# Fitting a helical minibinder to the heme utilization protein HutZ

A protein surface that mixes hydrocarbon with charge poses a double problem. A partner must cover the nonpolar groups closely enough to exclude water, without stranding polar groups that water would otherwise satisfy. The chosen site on HutZ, a heme utilization protein from a gammaproteobacterium, is such a surface. Every structure and binding effect described here is predicted by computation, not measured.

Target sequence: MLATVTQGQNPAASYAPLVWLDGHCYLFLSELALHTRNLKRCSSISLVLIEAEGEAANPFSRRRITLDGSVLVVARDDSLFDRVLAEFHRRFGKVMTIIEPLADFSLFRVCLQAGRFVRGFGQAYDLSGEDLDELVHIDLGK

Starting binder, 75 residues: NNNEHVTPEEERRLKELAPRLAEMREALKDNPTAQKIISMMEEIVRGGEAAALYFLDMLYLRLKKIRAEEEAARQ

Computed backbone of the complex, before any changes:
């Protein structure tokens, strides 16, 4: 799940697949999608990664990560582009041979600034460190 | 992608995409670029890869845009 900022300064929620490479998150988005136009105008983004087990379980106990930050476009001639697109090919298969060359798709690197990990009731942690790989417990029992 | 956490709608949409591509092939019969895209999408759909669904949906939206532009140009 993504949150982006519209032209009217309002939040917009959407879905797009992502990949991780070397501790960074990446999105490969078409200009046909509203979230792409939002991100090119205002780079602020929030991501929610939530545990897929939601059926019979208590929805408030689902594990989730919220990541806040901004995006930067990774140019197609950057060697990072090829490395990241290799992860998209691995995860999503041969459809990426069609998608990758389409000029309206842009690769975004998510520059993470803050994060929160929630695990069970009252167990919430701020993520810290350069790659947000350190947990700092916060008391949400209030 | 073979787990139950892919929604039933996503699985149904993948399976239903083939007849929609056949309709789009006829609608864009004079557009060689669209025909190539449709043929590649049909191959992926036959492969049954639900993980590709998001990108297949983005390609389908592109085909709809192409079709709308051609219809407008005939005006």
């Amino acid at each position: 799940m993504l949150a982006t900022v519209t032209q009217g300064q309002n939040p917009a929620a959407s879905y797009a697949p992502l990949v991780w490479l070397d501790g960074h998150c990446y999105l490969f988005l078409s200009e046909l999608a509203l979230h792409t136009r939002n991100l090119k105008r205002c780079s602020s983004i929030s991501l929610v990664l939530i545990e897929a087990e939601g059926e019979a379980a208590n929805p408030f106990s689902r594990r989730r990560i919220t990541l806040d930050g901004s995006v930067l476009v990774v140019a197609r001639d950057d060697s990072l582009f090829d490395r990241v697109l290799a992860e998209f090919h691995r995860r999503f298969g041969k459809v990426m041979t069609i998608i990758e060359p389409l000029a309206d798709f842009s690769l975004f690197r998510v520059c993470l600034q803050a994060g929160r990990f929630v695990r069970g009731f009252g167990q919430a942690y701020d993520l810290s460190g350069e790659d947000l790989d350190e947990l700092v417990h916060i008391d949400l029992g209030k | 992608n073979n787990n139950e956490h892919v929604t039933p709608e996503e699985e149904r949409r993948l399976k239903e995409l083939a007849p929609r591509l056949a309709e789009m092939r006829e609608a864009l019969k004079d557009n060689p670029t669209a025909q190539k895209i449709i043929s590649m999408m049909e191959e992926i759909v036959r492969g049954g890869e639900a993980a590709a669904l998001y990108f297949l949906d983005m390609l389908y939206l592109r085909l709809k845009k192409i079709r709308a532009e051609e219809e407008a140009a005939r005006q």

The binder initially meets the target through its second and third helices. Its Phe55 lies among nonpolar side chains, and its Glu43 and Arg62 form salt bridges with the target's Lys94 and Asp104, respectively. Each trial mutates the current lead, the best design so far, and is compared with it.

## Trial 1: I44D

The binder's Ile44, in helix 2, packs against the target's Lys94 and Val95. Changing it to aspartate is predicted to be very harmful, and no reliable binding geometry emerges. Although a lysine is nearby, a short carboxylate is probably a poor cover for valine and the lysine's hydrocarbon stem. The starting design remains the lead.

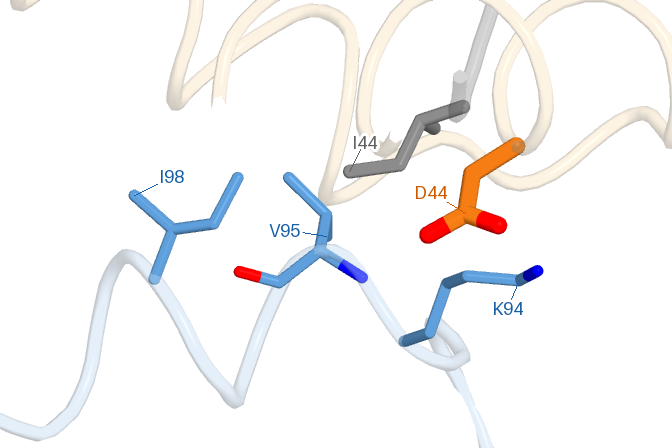
I44D overlaid on the earlier pose near target Lys94, Val95 and Ile98, with the old side chain gray, the new one orange and target residues blue. These views use one predicted model apiece and draw its polar contacts as dashes; some don't hold up in repeat predictions, and the text doesn't count them.

## Trial 2: F55Y

This mutation adds a hydroxyl to the binder's Phe55, a helix 3 residue surrounded by the target's Pro17, Phe88, Phe92, Val95, Met96, Ile99 and Phe105. It is predicted to be very helpful, and the variant becomes the current lead.

Tyr55 keeps all that packing and adds a hydrogen bond to the backbone of target Phe28. Burying a hydroxyl costs it its water partners, but here the backbone appears to repay that cost.

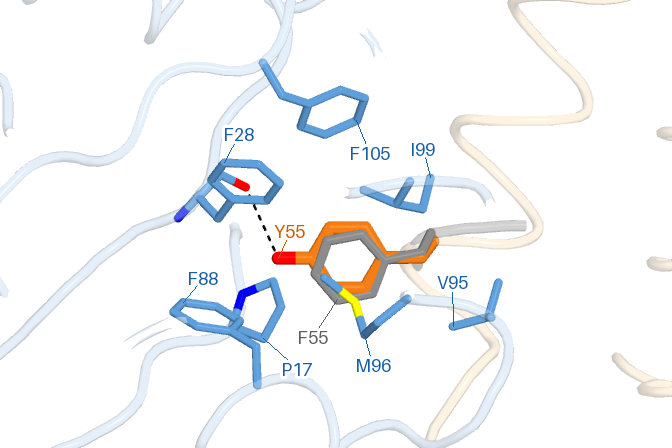
F55Y among target Pro17, Phe28, Phe88, Val95, Met96, Ile99 and Phe105.

## Trial 3: L14F

Leu14, in the binder's first helix, has no persistent contact with the target. Phenylalanine in its place is predicted to be harmful and is not kept. The ring makes no lasting contact either, so the interface offers no explanation; the extra bulk may disturb the binder's own packing.

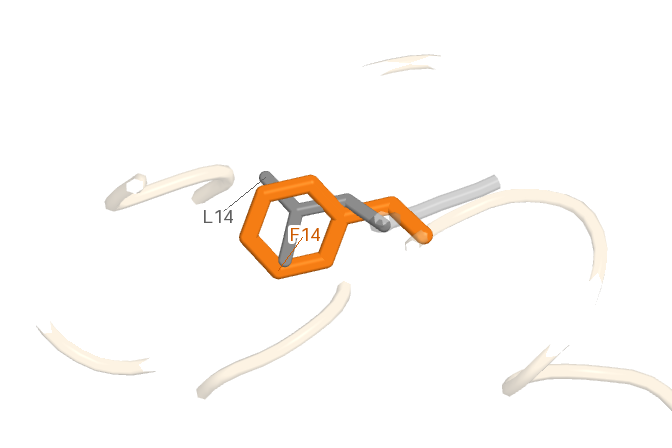
L14F, with no target residue close enough to draw.

## Trial 4: Y54L, L59V, R62K

These mutations all fall in helix 3. Binder Tyr54 rests on the target's Tyr15, Ala16 and Pro17, Leu59 on its Ile98 and Ile99, and Arg62 on its Leu102 while pairing with its Asp104. The combination is predicted to be severely harmful and is discarded.

The binder shifts, losing the salt bridge from its Glu43. Leu54 now meets target His24, Cys25 and Leu112; Val59 and Lys62 meet target Leu127, and Lys62 hydrogen-bonds to the backbone of target Gly129. Substitutions that look modest may together spoil the fit, though none can be blamed individually.

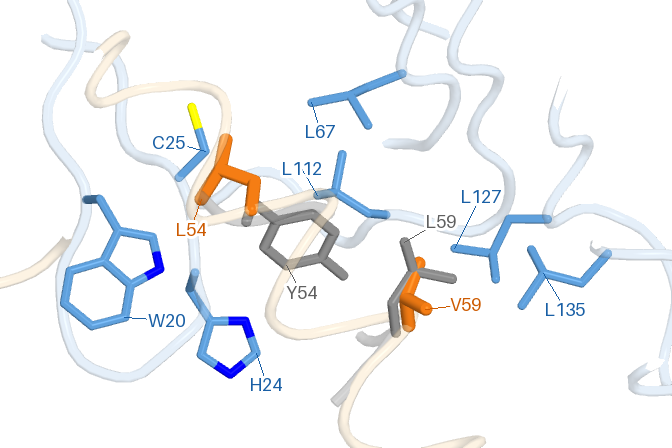
Y54L and L59V, with the old binder overlaid on the new pose, near target Trp20, His24, Cys25, Leu67, Leu112, Leu127 and Leu135.

## Trial 5: L14M, M40Q, Y54D

The binder's Leu14 lies off the interface, its Met40 in helix 2 touches target Ile98, and its Tyr54 covers target Tyr15 through Pro17. Mutating them together is predicted to be very harmful, so the lead stands.

Met14 stays out of contact and Gln40 still touches Ile98, but Asp54 reaches only Pro17. The binder moves and its Glu43 salt bridge breaks. Loss of the ring is a plausible cause that this trial does not isolate.

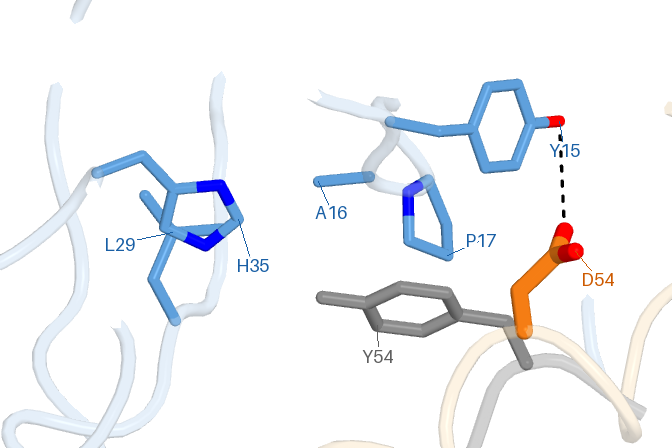
Y54D beside target Tyr15, Ala16, Pro17, Leu29 and His35.

## Trial 6: Y54V

Here the binder's Tyr54 alone is replaced, putting valine opposite the target's Tyr15, Ala16 and Pro17. The prediction is of great harm, with no well-defined complex, and the tyrosine stays. Nonpolar character is evidently insufficient; a short, branched side chain probably cannot span this loop.

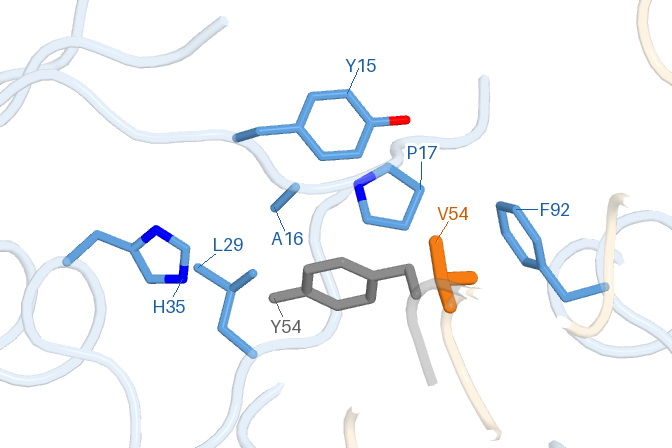
Y54V overlaid on the earlier pose near target Tyr15, Ala16, Pro17, Leu29, His35 and Phe92.

## Trial 7: E43F, I44L, L56R

In the lead, binder Glu43 pairs with target Lys94, Ile44 packs on that lysine and on target Val95, and Leu56 in helix 3 also touches the valine. The mutations are jointly predicted to be highly harmful and are dropped.

The binder finds no dependable placement. Removing an acid and adding a base near Lys94 could be unfavorable, as could reshaping the cover over Val95; these effects cannot be separated.

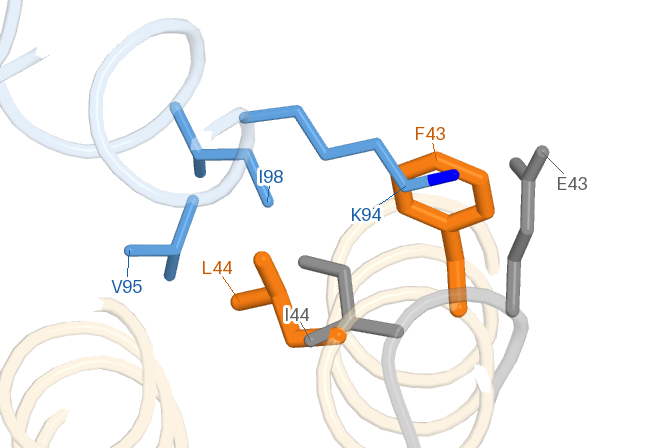
I44L and E43F overlaid on the earlier pose near target Lys94, Val95 and Ile98.

## Trial 8: M40Q

The binder's Met40, which lies against target Ile98, now changes to glutamine by itself. This is predicted to be helpful and joins the current lead.

Gln40 preserves the contact without gaining a hydrogen bond to the target. Its methylene groups may supply enough packing while its amide suits the surrounding water. The same mutation was present in trial 5, where its companions apparently masked the benefit.

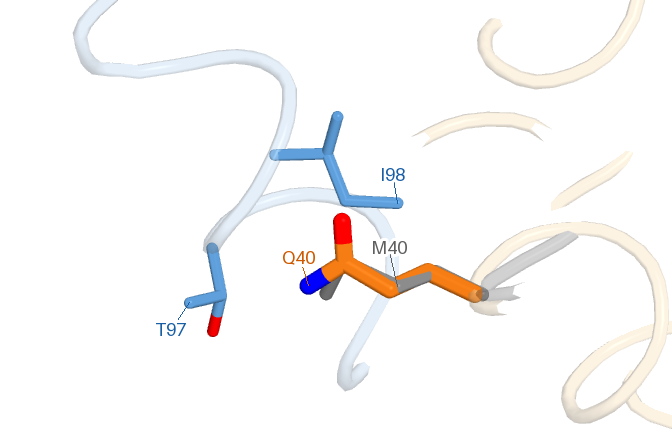
M40Q next to target Thr97 and Ile98.

## Trial 9: M58E

Met58, in binder helix 3, only grazes the target's Ser30, Leu32, Ala33 and Phe105. Glutamate here is predicted to be harmless but no real improvement, so methionine is retained. Glu58 packs against Phe105, and its charge is presumably tolerated because it can remain hydrated.

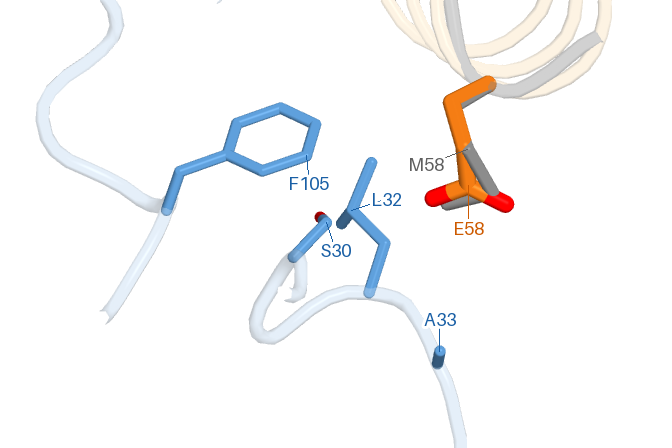
M58E near target Ser30, Leu32, Ala33 and Phe105.

## Trial 10: E49L, A51E, R62E

The binder's loop residue Glu49 brushes target Lys94, and Ala51 in helix 3 brushes target Arg91 and Phe92. Binder Arg62 contacts target Leu102 and Asp104. A strongly harmful effect is predicted for the set, which is rejected.

Leu49 has no lasting contact, Glu51 packs on Phe92, and Glu62 brings a negative charge close to Asp104. Binder Met58 settles onto target Phe105, but Tyr55 loses its hydrogen bond, and Leu56 and Lys65 leave target Val95 and Leu32, respectively. Turning a salt bridge into repulsion is a likely contributor, though it is not tested alone.

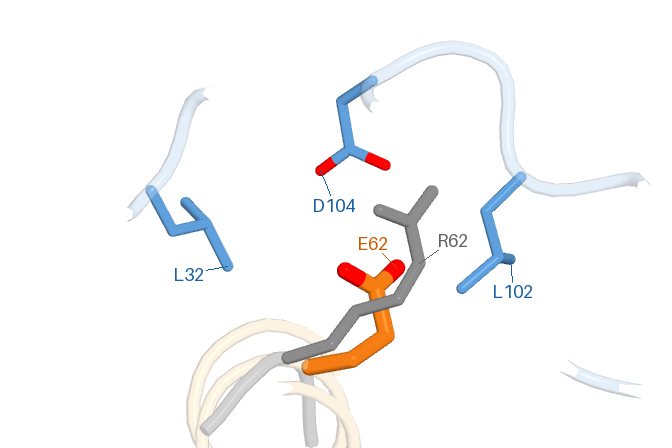
R62E with target Leu32, Leu102 and Asp104.

## Trial 11: E43W, I44Q, A52L

Binder Glu43 pairs with target Lys94, while Ile44 and the helix 3 residue Ala52 both touch target Val95. Their replacement is predicted to be very harmful, yields no credible complex and is abandoned. The lost charge, the polar group beside valine and the added bulk could each contribute.

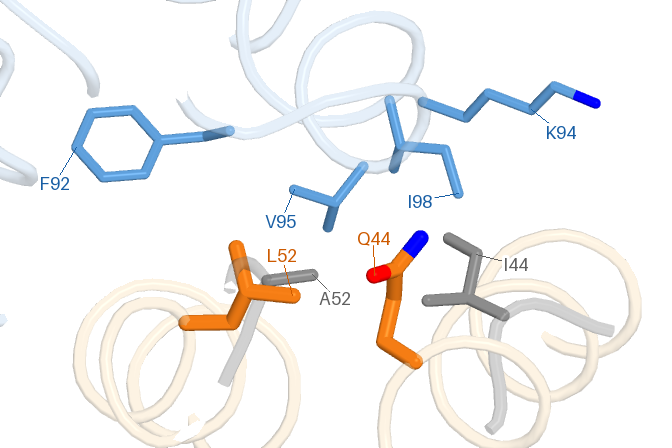
I44Q and A52L near target Phe92, Lys94, Val95 and Ile98.

## Trial 12: Y55K

Lysine replaces the binder's Tyr55, which fills the nonpolar pocket and hydrogen-bonds to the backbone of target Phe28. The mutation is predicted to be extremely harmful, leaving the binder without a settled position, and is not adopted. An ammonium group is costly to strip of water, and this pocket's lining offers no acid in compensation.

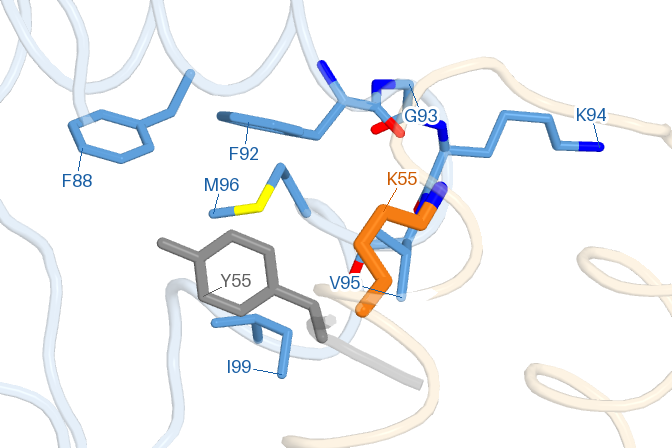
Y55K overlaid on the earlier pose near target Phe88, Phe92, Gly93, Lys94, Val95, Met96 and Ile99.

## Trial 13: Y54F

This mutation removes only the hydroxyl from binder Tyr54, which packs on the target's Tyr15, Ala16 and Pro17. It is predicted to be very harmful, and the lead is unchanged.

The binder relocates, placing Phe54 against target Trp20, Leu67 and Leu112. Ring size therefore cannot be the whole requirement. The hydroxyl may help specify the original placement, but Tyr54 shows no hydrogen bond to the target in the lead, so the contacts leave this uncertain.

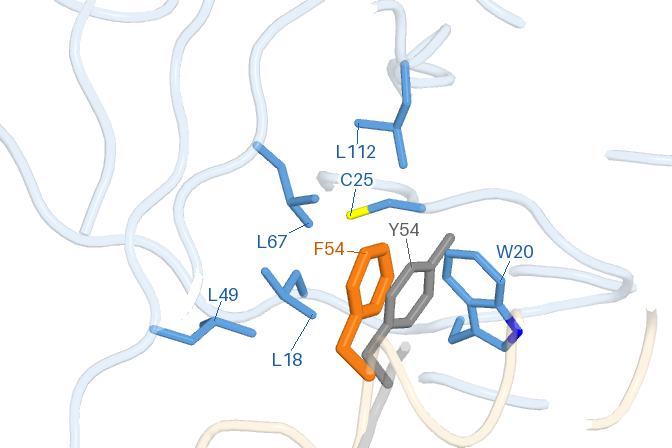
Y54F, with the old binder overlaid on the new pose, near target Leu18, Trp20, Cys25, Leu49, Leu67 and Leu112.

## Trial 14: E11M, P19A, T33E

Glu11 and Pro19 lie in binder helix 1 and Thr33 in helix 2, all without sustained target contact. Together the mutations are predicted to be helpful, and all enter the current lead.

The new residues also stay off the interface, and binder Lys65 even loses its contact with target Leu32. Alanine favors a helix more than proline does, so a steadier fold is conceivable, but no single mutation can take the credit.

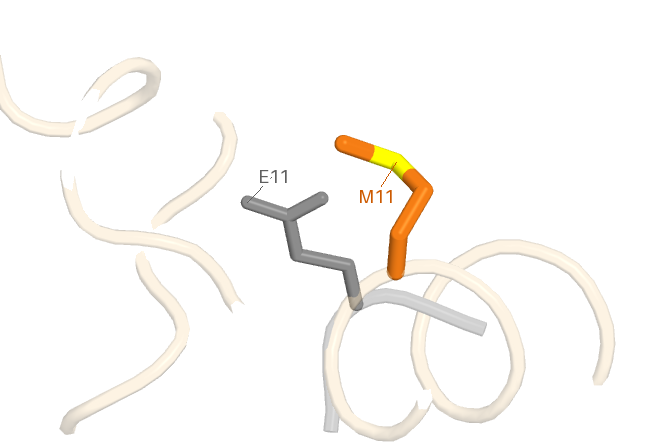
E11M, with no target residue within drawing range.

## Trial 15: A52M

The methyl group of binder Ala52 sits against target Val95. Extending it to methionine is predicted to do substantial harm, so alanine stays.

Met52 touches target Phe92, Gly93, Lys94 and Val95, but a salt bridge that the lead now makes between binder Glu49 and Lys94 disappears. The longer side chain probably crowds a close approach between the proteins.

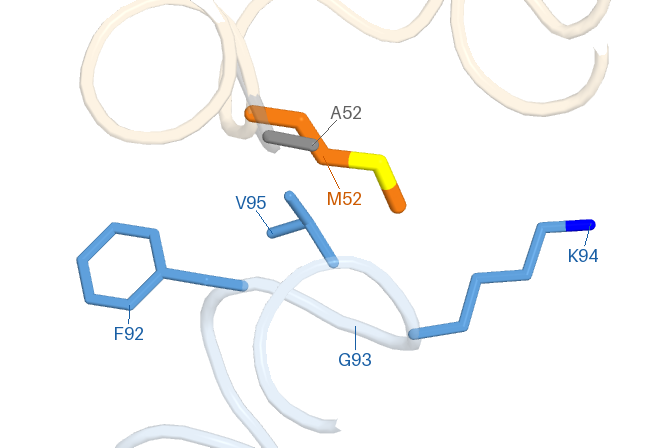
A52M against target Phe92, Gly93, Lys94 and Val95.

## Trial 16: A52L

Leucine is tried at the same binder position, where alanine meets target Val95. The predicted effect is again very harmful, and the mutation is set aside.

Leu52 packs on target Phe92 and Val95. Binder Tyr54 gains packing on target Leu29 and hydrogen bonds to target His35 and the Ser30 backbone. However, binder Ile44 and Glu49 lose target Lys94, and Tyr55 loses target Phe88. As with methionine, bulk seems to disturb the existing fit more than new contacts can repay.

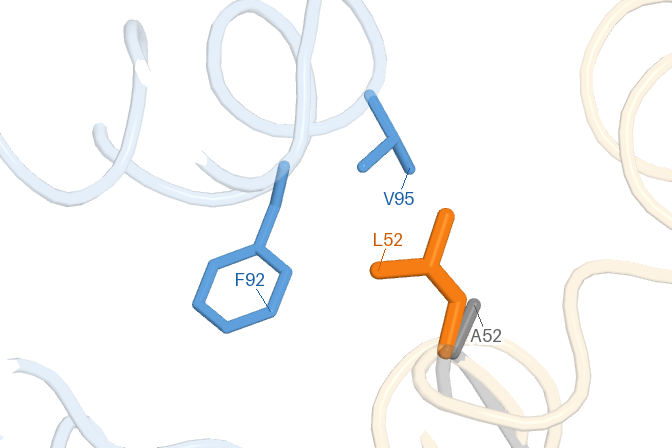
A52L, with the old binder overlaid on the new pose, beside target Phe92 and Val95.

## Trial 17: I44T, M58R, L59P

Binder Ile44 covers target Lys94 and Val95, Met58 skims the region around target Phe105, and Leu59 covers target Ile98 and Ile99. The combined change is predicted to be severely harmful and is not carried forward.

No convincing bound arrangement remains. Proline lacks the backbone NH that a helix needs and may distort helix 3, although the other mutations could share responsibility.

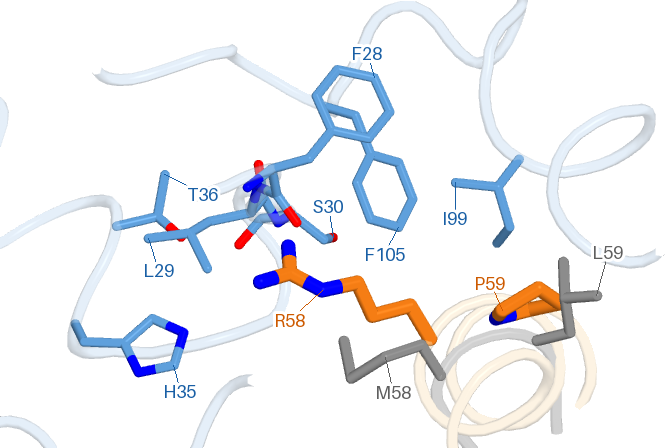
M58R and L59P overlaid on the earlier pose near target Phe28, Leu29, Ser30, His35, Thr36, Ile99 and Phe105.

## Trial 18: Y55Q

Glutamine takes the place of binder Tyr55, the pocket residue bonded to the backbone of target Phe28. This is predicted to be harmful, though less so than lysine, and tyrosine is kept.

Gln55 still touches target Phe92, Val95, Met96 and Ile99, but loses Pro17, Phe88, Phe105 and the hydrogen bond. A neutral amide is probably easier to bury than a charge, yet too short to do tyrosine's work.

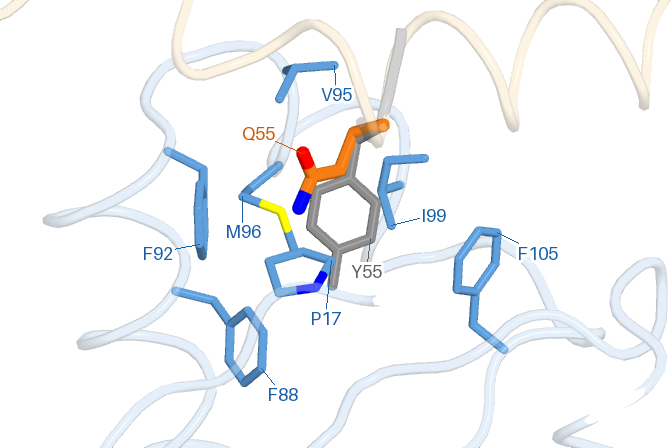
Y55Q among target Pro17, Phe88, Phe92, Val95, Met96, Ile99 and Phe105.

## Trial 19: L56F

The binder's Leu56, resting on target Val95, becomes phenylalanine. A very harmful effect is predicted, and the leucine remains.

Phe56 still touches Val95. Binder Ala51, Tyr54 and Met58 gain contacts with target Phe92, His35 and Phe105, respectively, but Glu49 loses its salt bridge and Tyr55 loses Phe92. The ring may wedge the neighboring residues out of their preferred fit.

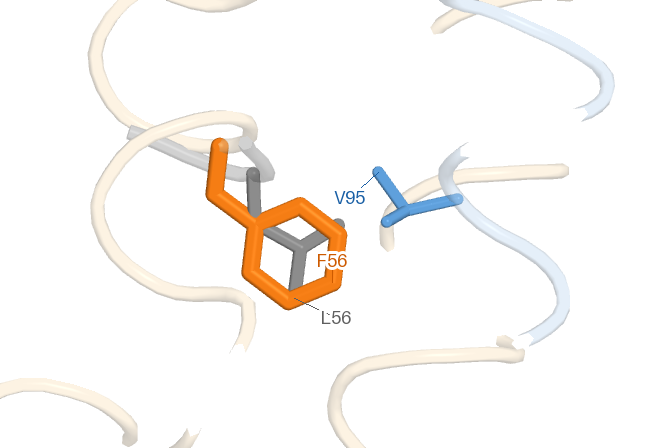
L56F beside target Val95.

## What the site asks of a binder

The best design is the lead from trial 14, carrying E11M, P19A, T33E, M40Q and F55Y. It is predicted to bind far better than the starting design, with a confidently modelled interface.

Final binder: NNNEHVTPEEMRRLKELAARLAEMREALKDNPEAQKIISQMEEIVRGGEAAALYYLDMLYLRLKKIRAEEEAARQ

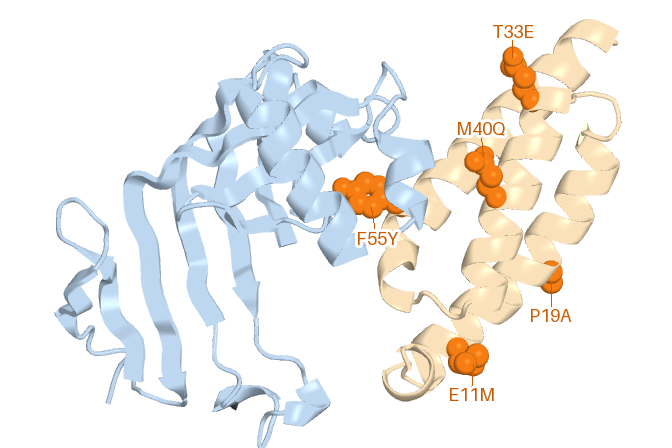
The final complex, with the target pale blue, the binder pale orange and side chains that differ from the start shown as orange spheres.

The predictions favor tyrosine at binder positions 54 and 55. Tyr55 fills the nonpolar pocket and reaches the backbone of target Phe28. Tyr54 covers the target's Tyr15 to Pro17 loop, where even phenylalanine is a poor substitute.

Around target Val95, they favor closely fitted aliphatic groups: the binder's Ile44, a small Ala52 and Leu56. Binder Leu59 covers target Ile98 and Ile99, while positions 40 and 58 accept polar side chains, with glutamine preferred to methionine at 40. The modelled interface also pairs binder Glu43 and Glu49 with target Lys94, and binder Arg62 with target Asp104, although neither these charges nor Leu59 are tested singly.

The predictions argue against aspartate at binder position 44, lysine at 55, extra bulk at 52 or 56 and, less directly, an acid facing target Asp104. On this surface they favor preserving a precise fit over simply adding contacts.